Q: One tryptophan on a strand of this target draws much of the binder's attention. The target is a cupin 2 conserved barrel domain protein from Deinococcus, and the binder is a nanobody. What does the starting interface look like?
Target sequence: MVGRMDPAPLHLPRLAAAAPDTWVTLPTGALPFAQSVLLLTRRLPAQAAHPAGEWLLCLTGEVVVDLPAGHWARLRAGETLALPPAVLWHALPTGDGVTLLRTMPV
Starting nanobody sequence: EVQLVESGGGLVQAGGSLRLFCAASGFTVSSYLMAWLRQAPGKRREWVALINIRGETLYADSVKDRFTISRDNAKNTVSLQMNSLKPEDTAIYFCARLSATVPPLWGQGTQVTVSS

Predicted structure:
């Protein structure tokens, strides 16, 4: 390793706000997972969850996560949802915006 | 061909009531997440009310306890009962079909104007 970055805390909502409606990948180094944050201000278009599954955590605001076959979950700040492998999902913020953290295996 | 057509908009005095209707053709409303959204001048389009295929509903805080979304499966319609209307409810109201598996479908919108 040519250099070492000193550890510093990340303010996830502020980091997400730098690129609204776009997933911002977090530096996770050699950890066996990847993380991204999102400030969502409009409907998140349908997408597939990671093939091995993933977790969503709501950091601020509130979101409805809608799944096939009429399953949905309302996530408020501090709540998490495990998305099954490869499930199609889309999401709708219920207010001005929601900050989400996704975590998935590598 | 799939289509959504909104109706029932108009001018109403503050404190009044109005009922919006959304008629669907080419698909069954009970098979999708159906929504009412609104867009006021100079503002982003915002979600107002949702009804899922299980009949569960969710409302924006700003309209909770004043608006009611409902579905008539026999007529293949979704409606929005709006009570205790305020000038800030003035907007174009849109009906939408939303899904994790098919593209969203929008109606043309219907104008609701609430005068003080």

A: Every structure and every binding outcome here is computed; none is measured. Numbering simply runs along each chain, so it won't match standard antibody schemes.

The tryptophan is the target's W72. In the starting model, the binder's L33 (CDR1) and its L50, N52, E56 and L58 (all CDR2) pack against it, and E56 also hydrogen-bonds to it. Further along CDR2, I53 lies on the target's A69 and G70, while R54 touches G70 and hydrogen-bonds to H71. In CDR3, A100 sits on the target's P68, L88 and W89, P104 rests on R43, and the backbone of S99 hydrogen-bonds to R43. This is the first working design.

Q: Indicate whether L33I raises, lowers, or preserves predicted binding to the target.

A: Lowers it, by a wide margin in the predictions, so the starting sequence remains the working design. In CDR1, L33 packs on the target's D66 and W72; with isoleucine the model no longer settles on a trustworthy placement. Both side chains are nonpolar and equal in size, so the contacts don't explain so large a drop. Isoleucine's branching close to the backbone may be what fits poorly.

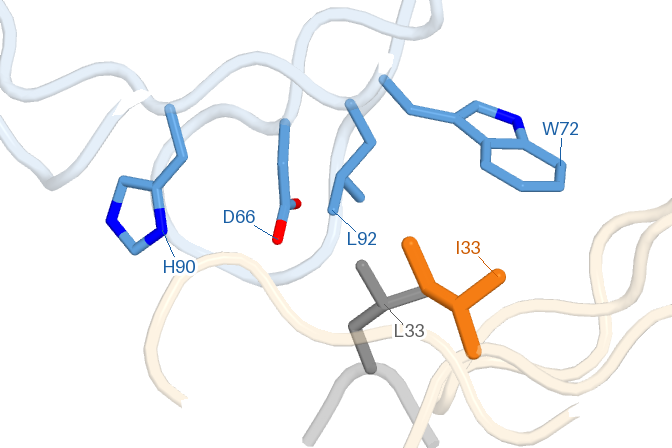
L33I in close-up, with the old side chain in gray, the new one in orange and the target's D66, W72, H90 and L92 in blue. Dashes in these pictures mark polar contacts in a single prediction; some don't hold up in repeat predictions, and the text doesn't count them.

Q: If we make N52I/A100S, do we lose predicted affinity?

A: Yes, predicted affinity falls sharply, and the working design is unchanged. N52 in CDR2 packs on the target's W72, and A100 in CDR3 on P68, L88 and W89. Neither replacement can be placed reliably. Each swaps polarity the wrong way, perhaps: position 52 loses its polar group, while 100 gains one beside largely nonpolar residues. The pair can't say which matters more.

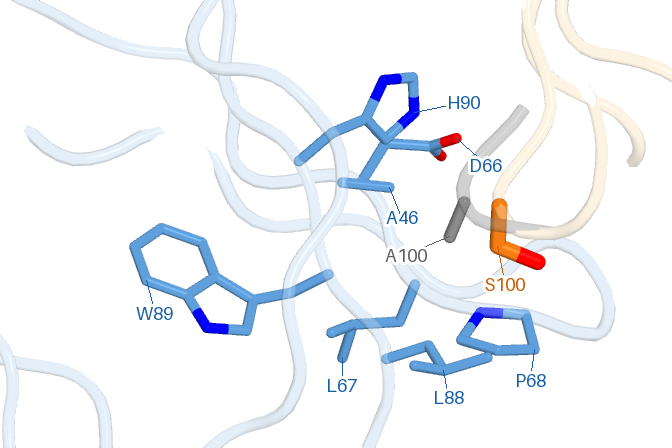
A100S laid onto the earlier design's pose, near the target's A46, D66, L67, P68, L88, W89 and H90.

Q: quick q: does T57D/A100Y make the binder bind the target better, as predicted?

A: No, it is predicted to bind much worse, and neither substitution is kept. T57 in CDR2 only grazes the target's W72, whereas A100 has real contacts with P68, L88 and W89. The variant's binding pose is uncertain, so the new contacts are unknown. Tyrosine is far bulkier than alanine and may crowd that CDR3 site, though T57D's added negative charge could share the blame.

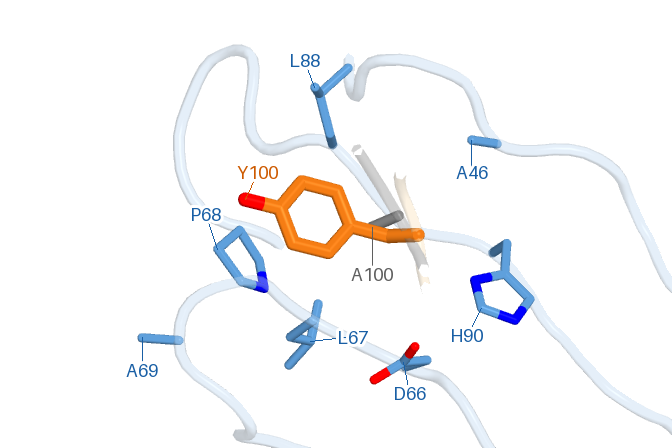
A100Y in close-up, with the target's A46, D66, L67, P68, A69, L88 and H90.

Q: I'm curious whether N52L/I53V leaves the target bound more firmly, by prediction, than the working design does.

A: No, far less firmly in the predictions, and the working design stands. These CDR2 neighbors do different jobs: N52 packs on the target's W72, I53 on A69 and G70. The model has no dependable position for either new side chain. I53V is a mild trim, but N52L replaces a polar side chain with a greasy one, which is the likelier problem, though the pair doesn't prove it.

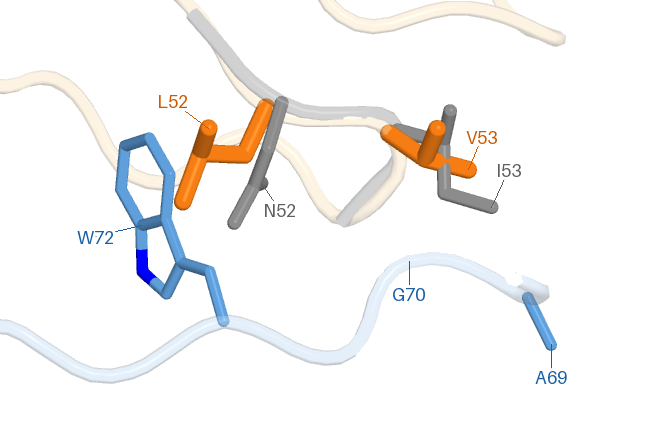
N52L and I53V laid onto the earlier design's pose, with the target's A69, G70 and W72.

Q: Indicate whether A100F raises, lowers, or preserves predicted binding.

A: Lowers it, and the predicted loss is large, so A100 stays. This substitution stands alone, so the drop belongs to it. Alanine in CDR3 packs on the target's P68, L88 and W89; phenylalanine is nonpolar too, yet the modelled complex loses its definition. A large aromatic ring may simply be too big here.

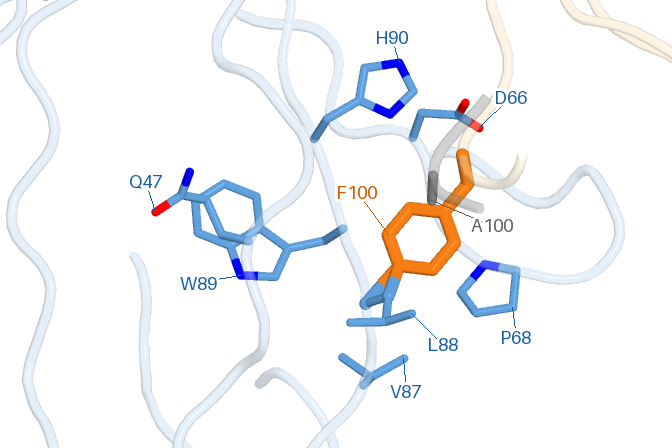
A100F in close-up, with the target's Q47, D66, P68, V87, L88, W89 and H90.

Q: If we make S99W/T101I, is predicted affinity lost?

A: Yes, it drops a long way in the predictions, and the working design is still the start. Both residues are in CDR3. S99 reaches the target's R43 through a backbone hydrogen bond, and T101 has only slight contact with P68 and L88. No reliable pose shows whether the bond to R43 survives. Tryptophan's bulk may disturb the loop, but T101I changes at the same time.

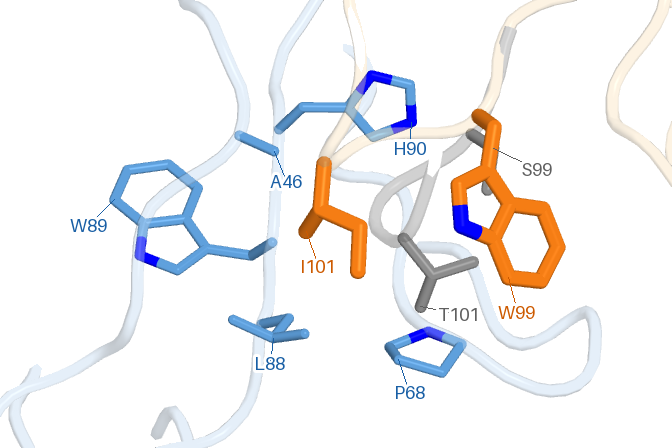
S99W and T101I laid onto the earlier design's pose, with the target's A46, P68, L88, W89 and H90.

Q: quick q: does N52W/L98M give better predicted binding to the target?

A: No, binding is predicted to be much worse, and both originals remain. N52 in CDR2 packs on the target's W72; L98 in CDR3 makes only marginal contact with R43, H90 and L92. Where the new residues would sit is unclear. Stacking another tryptophan near W72 might look attractive, but it is much larger than asparagine and may not fit. L98M is the gentler change, though not cleared.

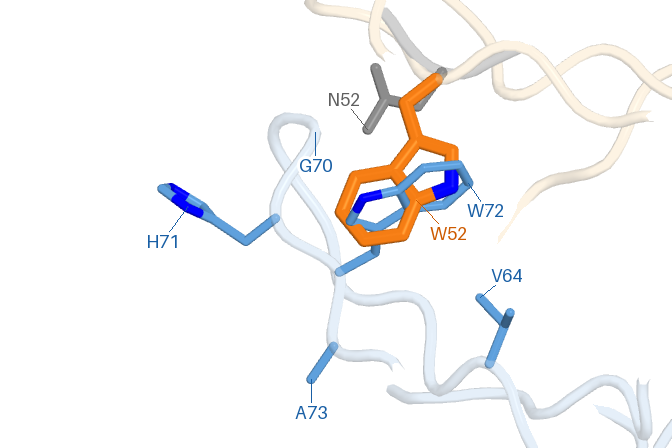
N52W laid onto the earlier design's pose, with the target's V64, G70, H71, W72 and A73.

Q: I'd appreciate your insight: does L50I/R54L hold the target more firmly, in prediction, than the working design?

A: No, much less firmly as modelled, so neither is adopted. In CDR2, L50 packs on the target's V64 and W72, while R54 touches G70 and hydrogen-bonds to H71. The variant yields no trustworthy interface. Leucine can't replace arginine's hydrogen bond, a plausible cost, but L50I may contribute too.

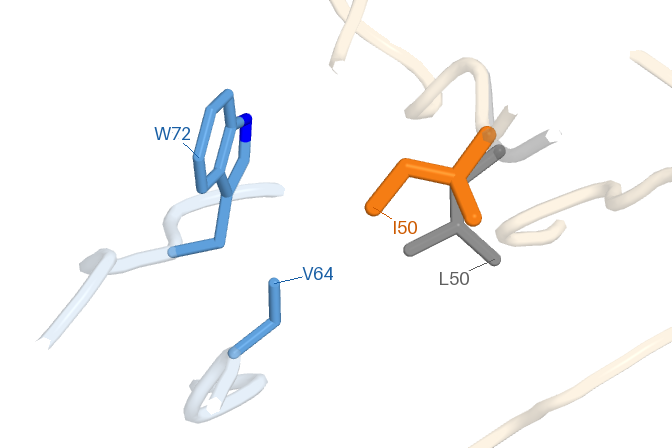
L50I in close-up, with the target's V64 and W72.

Q: Indicate whether E56T/T101V raises, lowers, or preserves predicted binding.

A: Lowers it, again by a large predicted margin, and the working design doesn't move. E56 in CDR2 both packs on and hydrogen-bonds to the target's W72; T101 in CDR3 scarcely meets P68 and L88. The new contacts can't be read with confidence. Threonine is shorter and uncharged, so it may not replace glutamate's contact, but the two substitutions can't be separated.

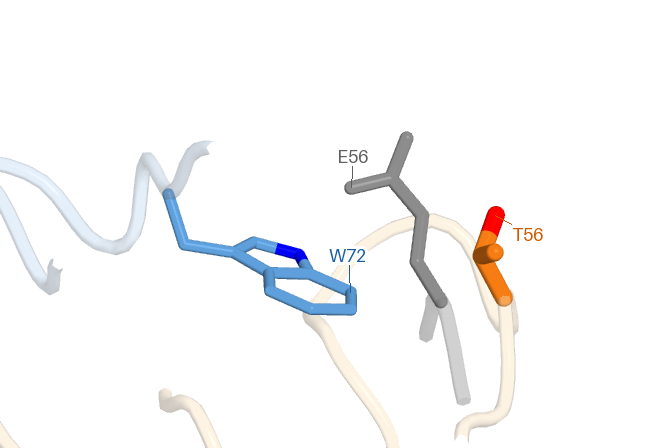
E56T in close-up, with the target's W72.

Q: If we make L33I/R54Y, do we lose affinity in the predictions?

A: Yes, predicted affinity falls heavily, and the start remains the working design. L33 in CDR1 packs on the target's D66 and W72; R54 in CDR2 touches G70 and hydrogen-bonds to H71. The model finds no firm placement for the variant. L33I alone already gives a large predicted loss, so this result says little about tyrosine at 54, beyond its failing to rescue the pair.

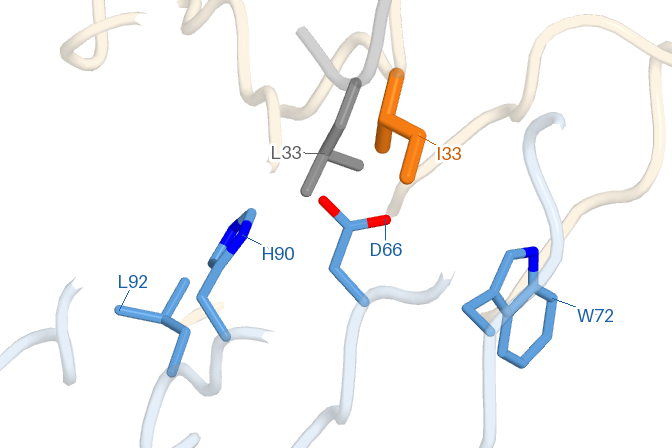
L33I in close-up, here from the L33I/R54Y design, with the target's D66, W72, H90 and L92.

Q: quick q: does N52Y make the binder bind the target better, by prediction?

A: No, it is predicted to bind far worse, and N52 is retained. This time position 52 changes alone. Asparagine packs on the target's W72; tyrosine keeps a polar group and adds a ring, yet the complex can't be modelled with confidence. Since polarity isn't fully lost, size is the likelier objection.

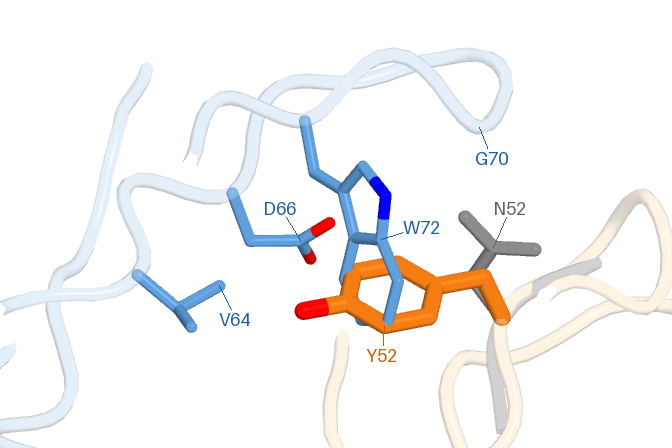
N52Y laid onto the earlier design's pose, with the target's V64, D66, G70 and W72.

Q: I'm curious whether N52D/P104N leaves the target more firmly bound, in the predictions, than the working design does.

A: No, considerably less firmly as predicted, and nothing carries forward. N52 in CDR2 packs on the target's W72, and P104 in CDR3 on R43. The pose dissolves into uncertainty. Aspartate is nearly the same size as asparagine but negatively charged, so charge may be the trouble at 52. Losing P104 is an equally open explanation.

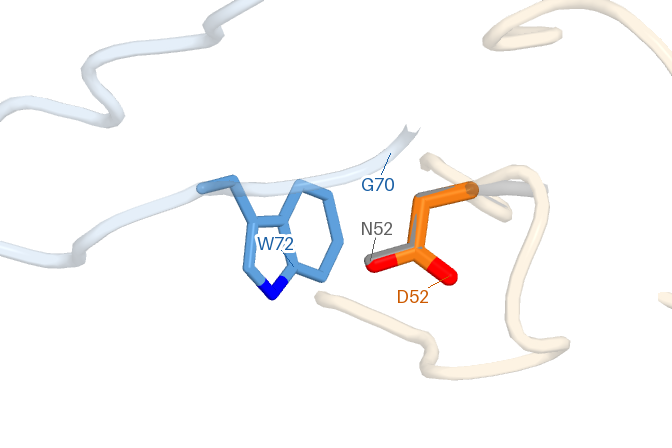
N52D laid onto the earlier design's pose, with the target's G70 and W72.

Q: Indicate whether L98W/A100P raises, lowers, or preserves predicted binding.

A: Lowers it, with another large predicted drop, so the working design is kept. In CDR3, L98 only brushes the target's R43, H90 and L92, while A100 packs on P68, L88 and W89. No convincing arrangement emerges for the new pair. Proline stiffens the backbone and tryptophan adds bulk; either could upset the loop.

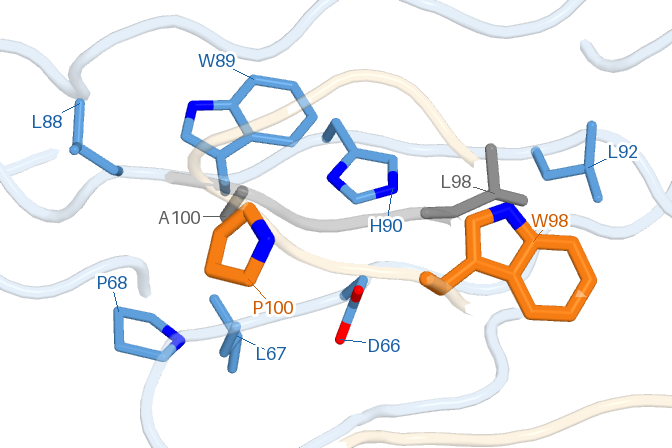
L98W and A100P in close-up, with the target's D66, L67, P68, L88, W89, H90 and L92.

Q: If we make E56K/P104F, is affinity predicted to fall?

A: Yes, it falls steeply in the predictions, and both original residues stay. E56 in CDR2 packs on and hydrogen-bonds to the target's W72; P104 in CDR3 packs on R43. The variant has no well-defined interface. Lysine reverses the charge at 56, which may hurt, but phenylalanine at 104 is a second suspect.

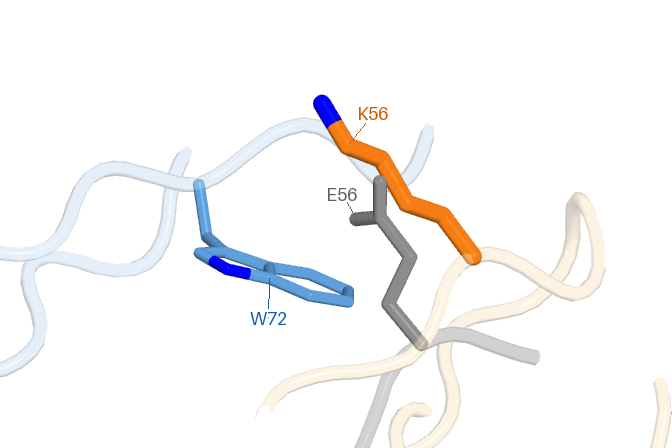
E56K in close-up, with the target's W72.

Q: quick q: does N52I/A100Y improve predicted binding to the target?

A: No, predicted binding is much worse, and the start is still the working design. N52 loses its polar side chain beside the target's W72, and A100 gains a bulky ring near P68, L88 and W89. The model can't position either with assurance. Both changes plausibly hurt, one through lost polarity and the other through size, but their shares can't be divided.

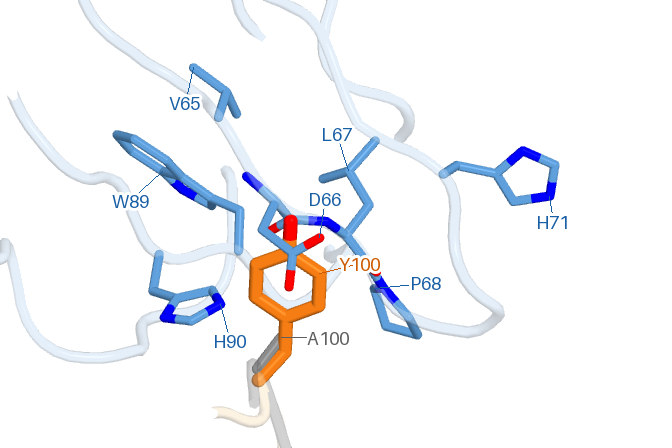
A100Y laid onto the earlier design's pose, with the target's V65, D66, L67, P68, H71, W89 and H90.

Q: I'd like your view on whether E56G leaves the target bound more firmly, as predicted, than the working design does.

A: Yes, more firmly in the predictions, and E56G becomes part of the working design. The gain is plain, and it belongs to this one substitution. Glutamate's packing and hydrogen bond to the target's W72 give way to the slightest touch from glycine. Elsewhere, the binder's W47 now packs on the target's V64, while the binder's D61 comes near E62, an unfavorable pairing of like charges. The lost contacts don't explain the gain; perhaps removing the side chain lets the surrounding surfaces fit better.

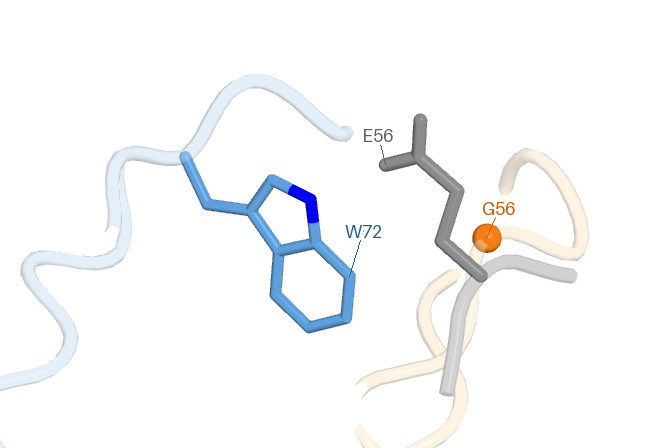
E56G in close-up, with the target's W72.

Q: Starting now from the design with E56G, indicate whether L50G/S99P raises, lowers, or preserves predicted binding.

A: Lowers it, by a large predicted margin, so the working design keeps E56G alone. L50 in CDR2 packs on the target's V64 and W72; S99 in CDR3 uses its backbone to hydrogen-bond to R43. The variant gives no dependable pose. Glycine removes a nonpolar side chain and proline restricts the backbone, so either may be responsible.

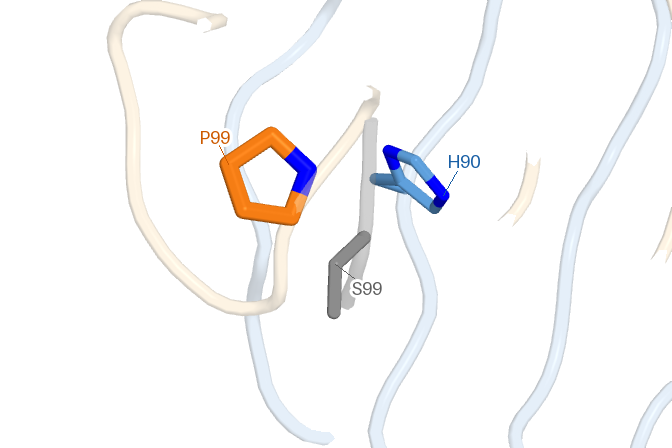
S99P laid onto the earlier design's pose, with the target's H90.

Q: If we make L58I/A100L on the design with E56G, do we lose predicted affinity?

A: No, we gain it, and the predicted gain is large. Both substitutions join E56G in the working design. In CDR2, I58 keeps L58's contacts with the target's V64, W72 and R74. In CDR3, A100 packs only on L88 in the E56G model, whereas L100 packs on L67, P68, L88, W89 and H90. Leucine's larger nonpolar side chain probably accounts for those added contacts, but with two substitutions made together, the credit can't be assigned for certain.

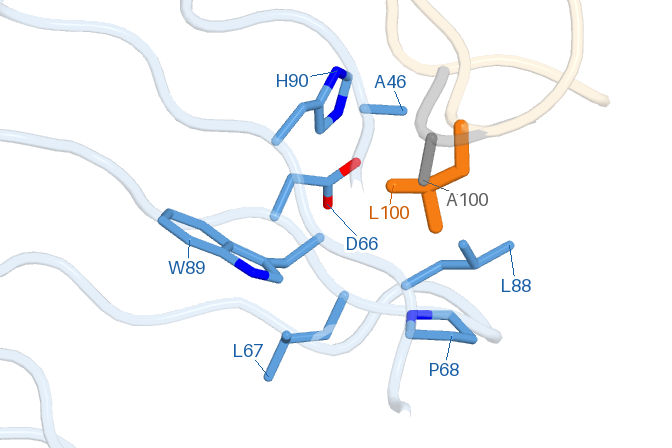
A100L in close-up, with the target's A46, D66, L67, P68, L88, W89 and H90.

Q: Which design is the overall best, and how does its interface look?

A: It is the one carrying E56G/L58I/A100L, predicted to bind far better than the start, with a confidently modelled interface. L33, L50, N52 and I58 surround the target's W72, and N52's side chain also hydrogen-bonds to the backbone of G70. From the framework, W47 packs on V64, L92 and T94, and R44 reaches the backbone of T41 and G95. D61 forms salt bridges with R74 and R76, despite lying near the like-charged E62.
Final nanobody sequence: EVQLVESGGGLVQAGGSLRLFCAASGFTVSSYLMAWLRQAPGKRREWVALINIRGGTIYADSVKDRFTISRDNAKNTVSLQMNSLKPEDTAIYFCARLSLTVPPLWGQGTQVTVSS

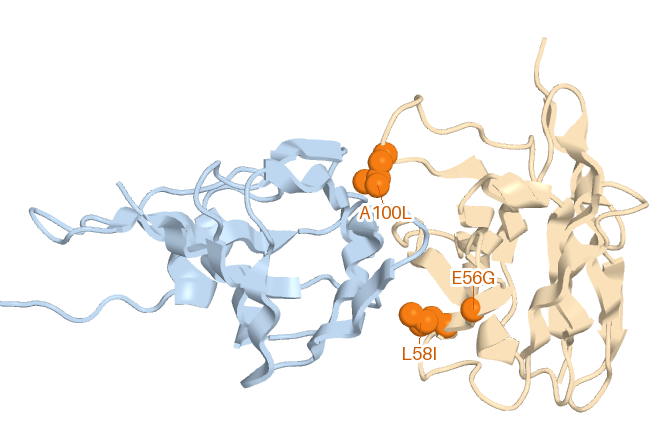
The whole final complex, with the target in pale blue, the binder in pale orange and the side chains that differ from the start as orange spheres.

Q: So what does this target want from a binder?

A: The predictions favor a nonpolar CDR surface around the target's W72, with a few well-placed polar groups. At 33 they favor leucine: isoleucine alone loses badly. At 52 they favor asparagine, small, polar and uncharged. Tyrosine alone fails there, and isoleucine, leucine, tryptophan and aspartate all fail in pairs. At 56, glycine does better than glutamate; threonine and lysine lose, though each has a partner.

At 100, the predictions favor a mid-sized nonpolar side chain. Leucine reaches the patch formed by the target's L67, P68, L88, W89 and H90, though it arrives together with L58I. Phenylalanine alone is a clear warning against large rings; tyrosine, serine and proline also lose, but only in company. Position 58 accepts leucine or isoleucine, with the same contacts.

Elsewhere the evidence is softer, because the substitutions come in pairs. It is prudent to keep L50 against V64 and W72, R54 for its hydrogen bond to H71, and S99, whose backbone meets R43. Above all, the predictions caution against adding bulk at 52 or an aromatic ring at 100, and against assuming that a lost contact must cost affinity: E56G gives one up and is still predicted to bind better.